# Mutating a nanobody against a FRIGIDA-like protein

A helical surface that mixes greasy and charged side chains poses a double problem: a binder must cover the hydrocarbon without stranding the charges away from water. Here that surface belongs to a FRIGIDA-like protein from Trifolieae, possibly a single domain of it, and the binder is a 115-residue nanobody. All structures and outcomes are computed predictions, untested by experiment.

Target sequence: MYLFYFLNGLINCEMFNFVKHLINRKQIVAAVRFSCAYNLDDKDHLVDMLREHVQNVKLICESSCKKTNSIEIKDKARDQEIASLGTVLQCISDNNLESTGQLHKEIDYRILELKAHKGN

Starting nanobody: QVQLVESGGGLVQAGGSLRLSCAASGFAISRGSTYWYRQAPGKEREWVAAILSASNSLEYADSVKGRFTISRDNAKNTVYLQMNSLKPEDTAVYYCYVFLYREYWGQGTQVTVSA

Predicted complex (target, then binder):
């Protein structure tokens, strides 16, 4: 009777530990994709994780740009942020994570801003 | 497989008009945000206009507001930039840029505005 629930409980525990491992390594998009694939979390929380990740990659880019006057180094940081934002958009689309499109809109405007500053 | 082809550039006198086209193949252009950029000789590339995919918002640089209009025709899979009241300082290579999970660029089209 309870063998099915015991085995499922053990499998879910290992899956949550793997998600925690991904988060600790700052692999947020992978953690969200894994959570979607195995229904480990609700969509609103997963979107909140992605929004926090978007904010963090923005802060990293801004910090890198403040530390140098090199246009090449700044533009590399901007390209890295743009690439990170693309992985978030694809994750949202692949997993139908967002009904309002609010995070997508925020990303669109950030990409516009990043491309406007290229070469400066 | 994904391709952007700009057209509609040319030589025009000040006060004239041109319409640039950015035709997409390999994807529906409405899925991505489309940006127009321009680069004059010896100057930095600058953003001109955008149509954003999530909101369908139309955005313009201050230097072109009221003179340029961006639009999209989904049936033709094409984004347009209507440029009116052209000035010599609008002379540049105009680039179509689409972001759909990654960036795609056209090869550019020359616009030359003579005095």
């Amino acid at each position: 009777m309870y063998l099915f629930y015991f085995l499922n409980g053990l499998i879910n525990c290992e899956m949550f530990n793997f998600v925690k491992h991904l988060i600790n390594r700052k692999q947020i998009v992978a953690a969200v994709r894994f959570s979607c694939a195995y229904n480990l979390d609700d969509k609103d929380h997963l979107v909140d994780m992605l929004r926090e990740h978007v904010q963090n990659v923005k802060l990293i880019c801004e910090s890198s740009c403040k530390k140098t006057n090199s246009i090449e180094i700044k533009d590399k940081a901007r390209d890295q942020e743009i690439a990170s934002l693309g992985t978030v958009l694809q994750c949202i689309s692949d997993n139908n994570l967002e009904s309002t499109g609010q995070l997508h809109k925020e990303i669109d405007y950030r990409i516009l801003e990043l491309k406007a500053h290229k070469g400066n | 497989q994904v391709q952007l082809v700009e057209s509609g550039g040319g030589l025009v006198q000040a006060g004239g008009s041109l319409r640039l086209s950015c035709a997409a193949s390999g994807f529906a252009i409405s899925r991505g945000s489309t940006y127009w950029y321009r680069q004059a000789p010896g100057k930095e590339r600058e953003w001109v206009a955008a149509i954003l995919s999530a909101s369908n918002s139309l955005e313009y640089a201050d230097s072109v507001k009221g003179r340029f209009t961006i639009s999209r025709d989904n049936a033709k899979n094409t984004v347009y930039l209507q440029m009116n009241s052209l000035k010599p300082e609008d002379t540049a290579v105009y680039y179509c840029y689409v972001f759909l999970y990654r960036e795609y660029w056209g090869q550019g089209t020359q616009v030359t505005v003579s005095a």

Numbering is sequential along each chain, with no antibody scheme. Every mutation is in the binder, and each mutant is built on and compared with the template, the best design so far.

## Tyr97Lys

Tyr97, in CDR3, rests against target Lys115. In silico, the mutant's affinity declines relative to the template. The model cannot place it reliably, perhaps because the new positive charge repels that lysine.

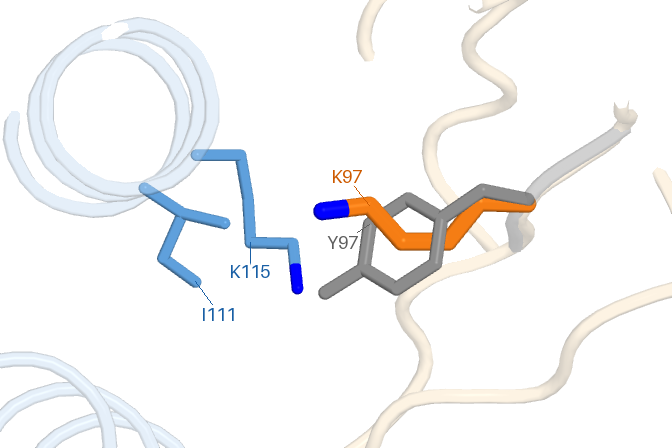
Overlay of Tyr97Lys near target Ile111 and Lys115, with the old side chain gray, the new one orange and target residues blue. Here and below, any dashes link polar atoms that lie close in one sampled model; the text follows the consensus of the predictions, so the two can differ.

## Tyr35Trp/Ser55Thr

Tyr35, in CDR1, lies against target Leu112, while Ser55, in CDR2, grazes target Lys105 and Tyr109. With these mutations, predicted binding gets worse. No dependable pose emerges. The larger indole may crowd the leucine, but threonine could share the blame.

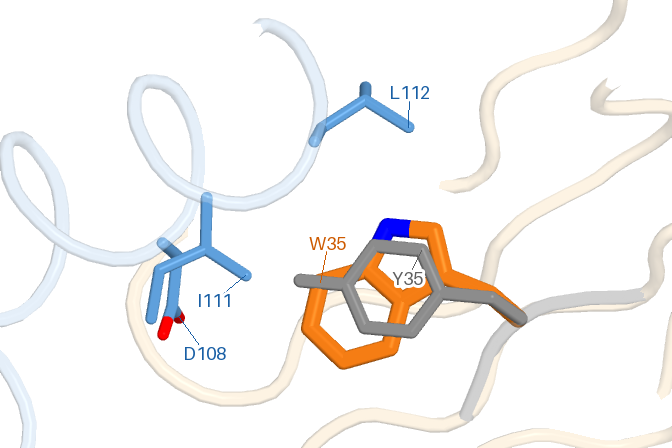
Overlay of Tyr35Trp with target Asp108, Ile111 and Leu112.

## Phe99Met

Phe99, in CDR3, covers a nonpolar patch of target Ile82, Gly86, Leu89 and Ile111. Benchmarked against the template, the mutant ranks lower for predicted binding. Its placement is uncertain. Methionine is also hydrophobic, so the patch probably prefers a broad, rigid ring to a flexible chain.

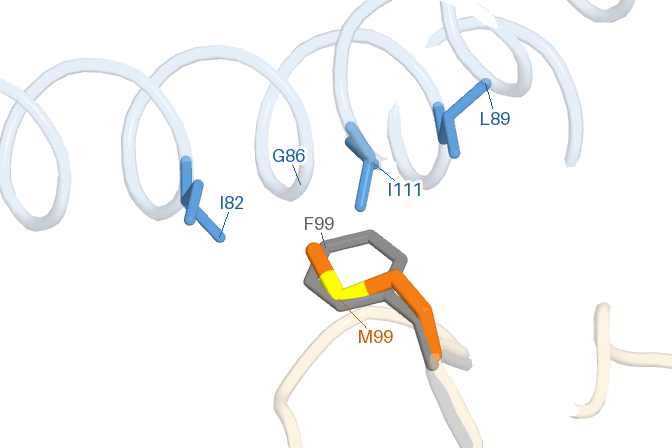
Overlay of Phe99Met with target Ile82, Gly86, Leu89 and Ile111.

## Tyr35Leu/Phe99Met

This pair replaces the rings touching target Leu112 and the patch around target Ile82. The binder's modelled hold on the target is weaker, and no trustworthy pose is found. Phe99Met is already unfavorable alone, so all that can be said of Tyr35Leu is that it does not rescue it.

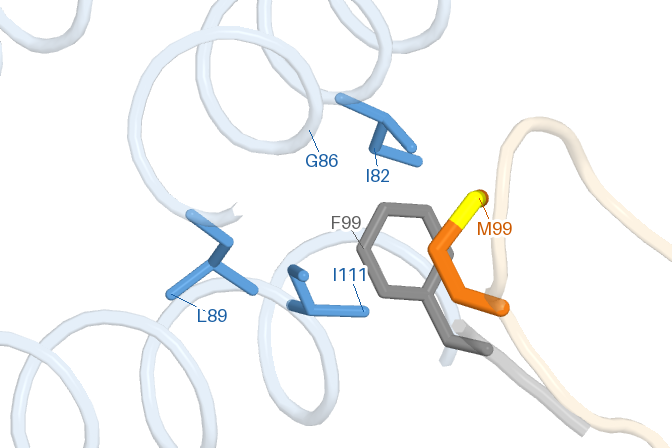
Overlay of Phe99Met in the double mutant, with target Ile82, Gly86, Leu89 and Ile111.

## Ser55Asp

Ser55 makes only glancing contact with target Lys105 and Tyr109. The mutant is expected to bind far more strongly than the template. Asp55 nestles against target Lys105 and forms a salt bridge with it, while binder Tyr101 loses its packing against target Ser93. Giving the lysine an opposite charge likely explains the gain. This mutant becomes the template.

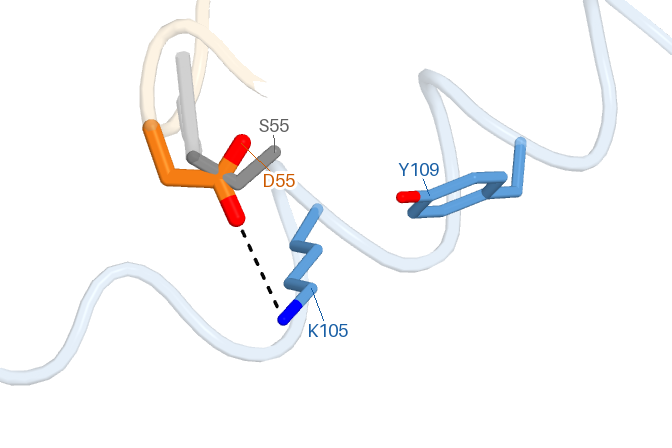
Ser55Asp with target Lys105 and Tyr109.

## Leu58Pro

Leu58, in CDR2, has no lasting contact with the target. If it becomes proline, predicted binding goes down. Proline makes no steady contact either, so the contacts offer no explanation. It may constrain the backbone between binder Ser57 and Glu59, which both reach the target.

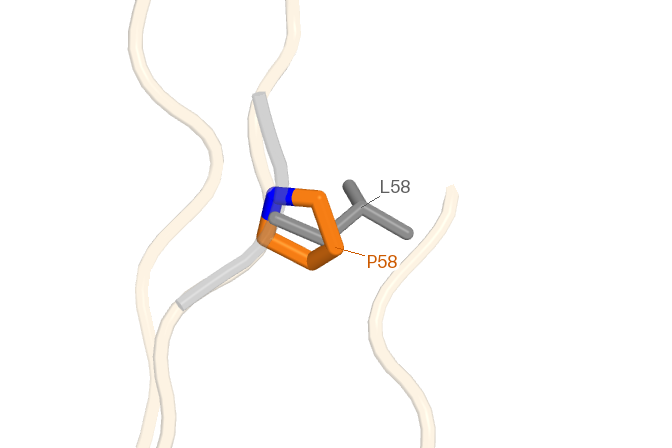
Leu58Pro, with no target residue near enough to draw.

## Ala54Gly/Asp55Leu

Ala54, in CDR2, touches target His104 and Lys105 and makes a backbone hydrogen bond to target Asp108. Asp55 pairs with the same lysine. In silico, affinity falls far below the template's, and the pose is unresolved. Leucine cannot form the salt bridge and glycine may loosen the loop, but their effects cannot be separated.

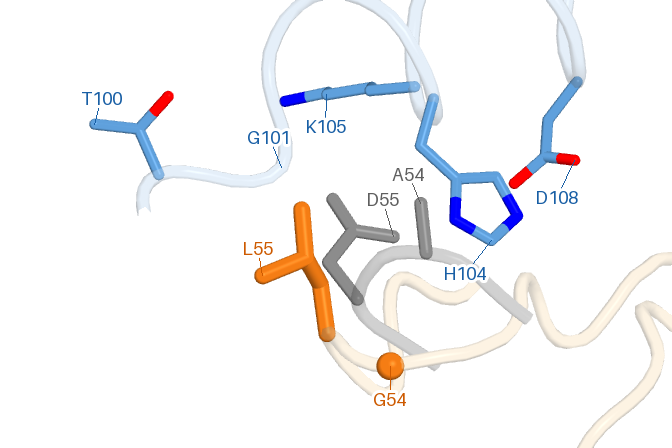
Ala54Gly/Asp55Leu with target Thr100, Gly101, His104, Lys105 and Asp108.

## Tyr101Phe

Tyr101, in CDR3, leans on target Leu89 and Gln90 and hydrogen-bonds to target Ser93. When it comes to Tyr101Phe, predicted binding stays about where it was. Phenylalanine touches all three residues without the hydrogen bond, suggesting that the hydroxyl adds little. The template keeps tyrosine.

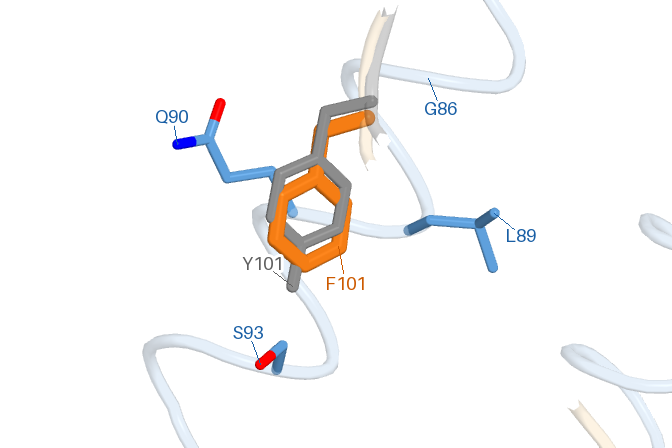
Tyr101Phe with target Gly86, Leu89, Gln90 and Ser93.

## Arg31Lys/Tyr97Val

Arg31, in CDR1, has no persistent target contact, and Tyr97 lies against target Lys115. Benchmarked against the template, this mutant ranks far higher for predicted binding.

Neither new residue steadily touches the target, but the surroundings adjust. Binder Tyr35 now reaches target Lys115, framework Tyr37 hydrogen-bonds to that lysine's backbone, and framework Trp47 picks up target Ala116. Binder Ser33 loses its hydrogen bond to target Asp108, and binder Glu103 escapes the nearby like charge of target Asp79.

A small, neutral valine may let the target helix settle closer without the repulsion suspected for lysine at this position, although neither mutation is tested alone. Both join Asp55 in the template.

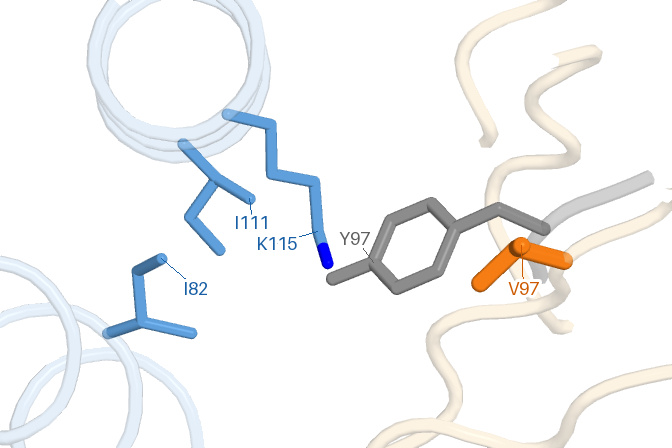
Tyr97Val with target Ile82, Ile111 and Lys115.

## Tyr35Ser/Ala50Tyr

Tyr35 now contacts target Leu112 and Lys115, and Ala50, in CDR2, just brushes the same leucine. The binder's predicted hold is much weaker, and the model finds no convincing pose. Serine may leave a gap, the new tyrosine may clash, or both.

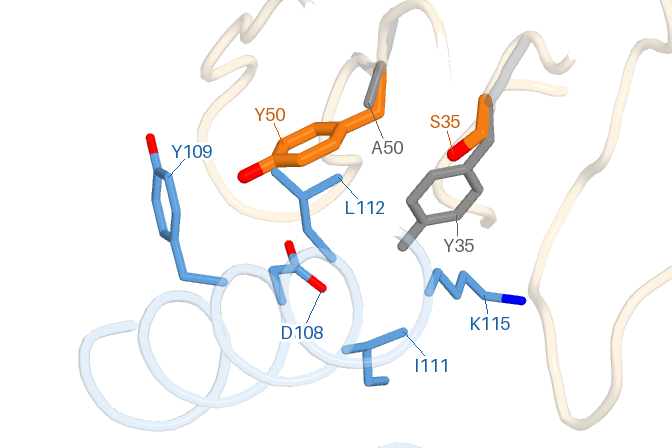
Overlay of Tyr35Ser/Ala50Tyr with target Asp108, Tyr109, Ile111, Leu112 and Lys115.

## Ala50Asp

Ala50 sits at the edge of contact with target Leu112. The mutant is expected to bind far more weakly than the template. The nanobody adopts a different pose, in which Asp50 hydrogen-bonds to target His21 and forms a salt bridge with target Arg25. Burying a carboxylate beside leucine is probably too costly, and the polar contacts found elsewhere do not appear to compensate.

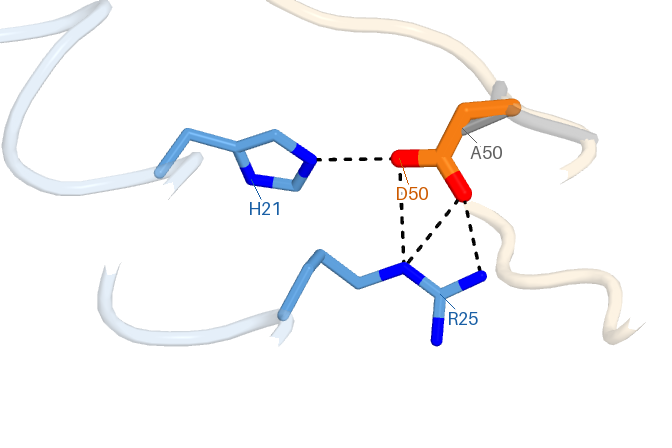
Overlay of Ala50Asp with target His21 and Arg25.

## Tyr35Ile/Ser53Glu

Tyr35 spans target Leu112 and Lys115. Ser53, in CDR2, hydrogen-bonds to target His104 and Asp108, also engaging the latter through a backbone bond. If both mutations are applied, predicted binding drops sharply. The pose changes: Ile35 meets target Phe18 and Phe34, and Glu53 has no stable partner. Repulsion from target Asp108 and loss of the tyrosine ring could each disfavor the original site.

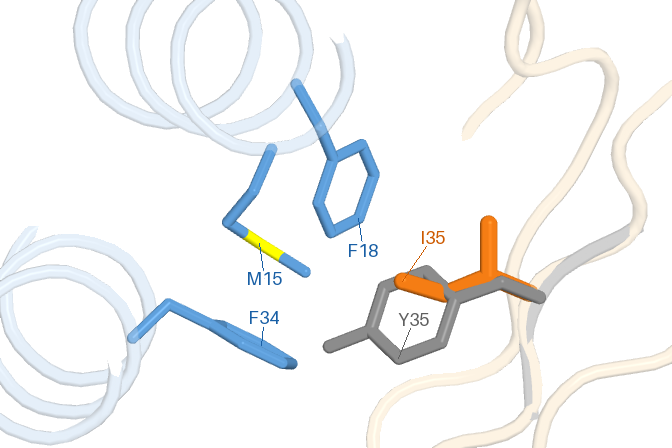
Overlay of Tyr35Ile with target Met15, Phe18 and Phe34.

## Ser53Leu/Phe99Tyr

Ser53 bonds to target His104 and Asp108, while Phe99 now touches target Ile82, Gly86, Ile111 and Lys115. In silico, affinity declines steeply relative to the template. No reliable arrangement is found. Either mutation could be mismatched, since one puts hydrocarbon among polar partners and the other brings a hydroxyl to a largely nonpolar patch.

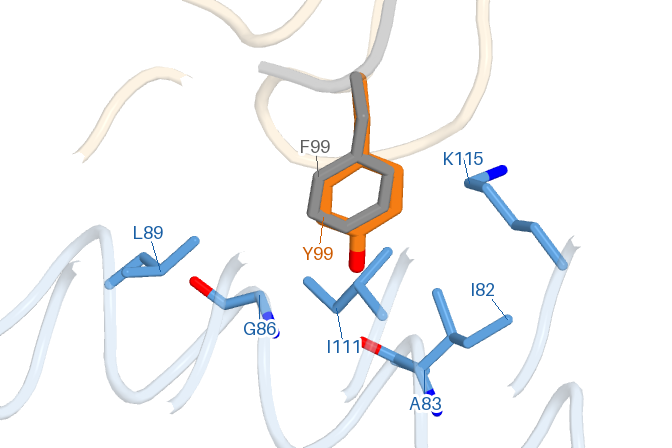
Overlay of Phe99Tyr with target Ile82, Ala83, Gly86, Leu89, Ile111 and Lys115.

## Ser33Phe/Ala54Gly

Ser33, in CDR1, only skims target Asp108. Ala54 holds that aspartate by a backbone hydrogen bond and touches target His104 and Lys105. With this pair, predicted binding gets much worse, and the pose is in doubt. A bulky ring may crowd the aspartate, while glycine removes a contacting methyl group. Ala54Gly appears in two poor mutants, but never alone.

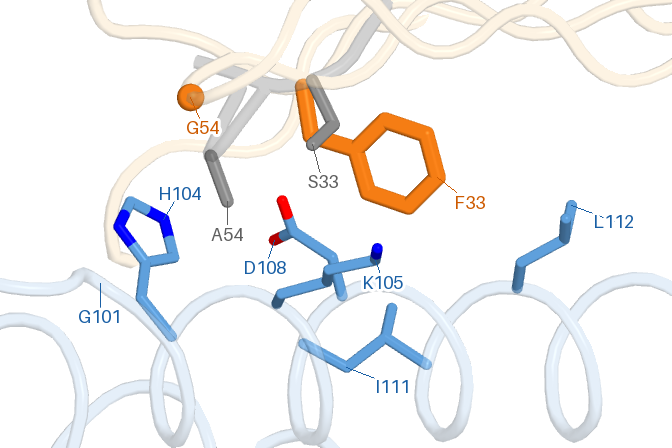
Overlay of Ser33Phe/Ala54Gly with target Gly101, His104, Lys105, Asp108, Ile111 and Leu112.

## Glu59Gln

Glu59, in CDR2, hydrogen-bonds to target Tyr109 and lies along that residue and target Leu112. Benchmarked against the template, the mutant ranks about equally for predicted binding. Gln59 keeps only the leucine contact, but binder Asp55 gains a hydrogen bond to target Tyr109, which may offset the loss. The charge seems dispensable, though the template retains glutamate.

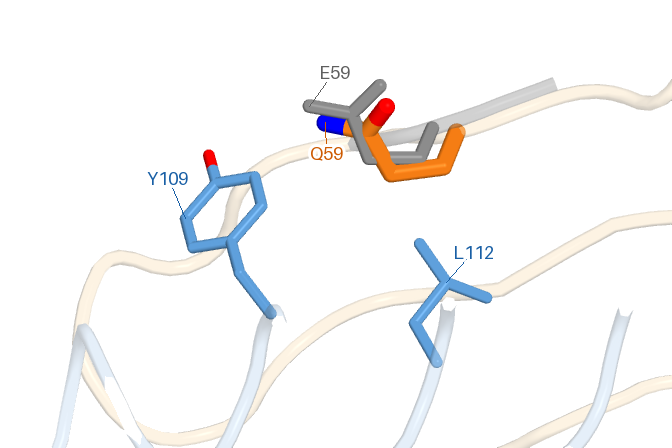
Glu59Gln with target Tyr109 and Leu112.

## Ala50Leu/Ser53Gly

Ala50 lightly touches target Leu112, and the Ser53 side chain bonds to target His104 and Asp108. In this mutant, the modelled hold on the target is far weaker.

Leu50 does settle against target Leu112, but Gly53 keeps only the backbone bond to target Asp108. Binder Ser33, Phe99 and Tyr101 regain contacts with target Asp108, Leu89 and Ser93, respectively. Meanwhile, binder Tyr37 and Ser57 lose their hydrogen bonds, and binder Trp47 leaves target Ala116. The bulkier leucine may wedge the surfaces apart, and the missing serine hydroxyl may also cost affinity.

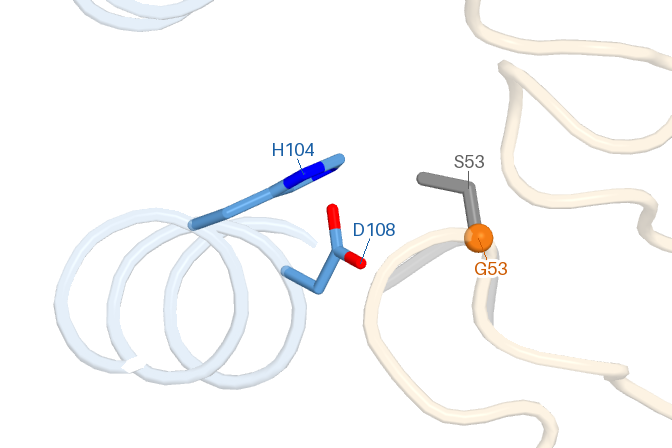
Ser53Gly with target His104 and Asp108.

## What this target wants from a binder

The best design carries Arg31Lys/Ser55Asp/Tyr97Val. It is predicted to bind far better than the starting nanobody, and its interface is modelled with confidence.

Final nanobody: QVQLVESGGGLVQAGGSLRLSCAASGFAISKGSTYWYRQAPGKEREWVAAILSADNSLEYADSVKGRFTISRDNAKNTVYLQMNSLKPEDTAVYYCVVFLYREYWGQGTQVTVSA

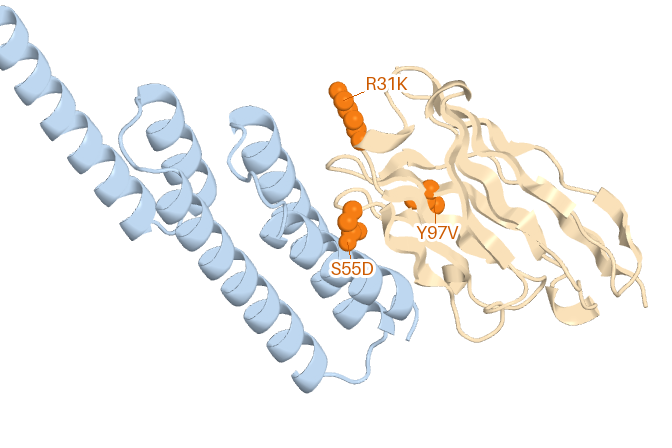
The final complex, with the target pale blue, the binder pale orange and the side chains that differ from the start as orange spheres.

The predictions favor a polar CDR2 tip made of small residues. Binder Ser53 and Ala54 engage target His104 and Asp108, and an aspartate at binder position 55 pairs with target Lys105, the clearest gain from a single mutation. Binder Ser57 and Glu59 hydrogen-bond to target Tyr109, with glutamine serving about equally at 59.

Around target Leu112, they favor cover from binder Tyr35, Trp47 and Leu52, with a small, nonpolar alanine at 50. Every replacement at binder positions 35 and 53 fares worse, though always alongside another mutation. In CDR3, the predictions favor phenylalanine at 99 for the patch around target Ile82 and Ile111, and either tyrosine or phenylalanine at 101. Target Lys115 is best met by binder Glu103 and Tyr37, with valine at 97, a choice tested only together with Lys31.

The changes to avoid, by these predictions, are lysine at binder position 97, methionine at 99, proline at 58, and negative charge or probably added bulk at 50.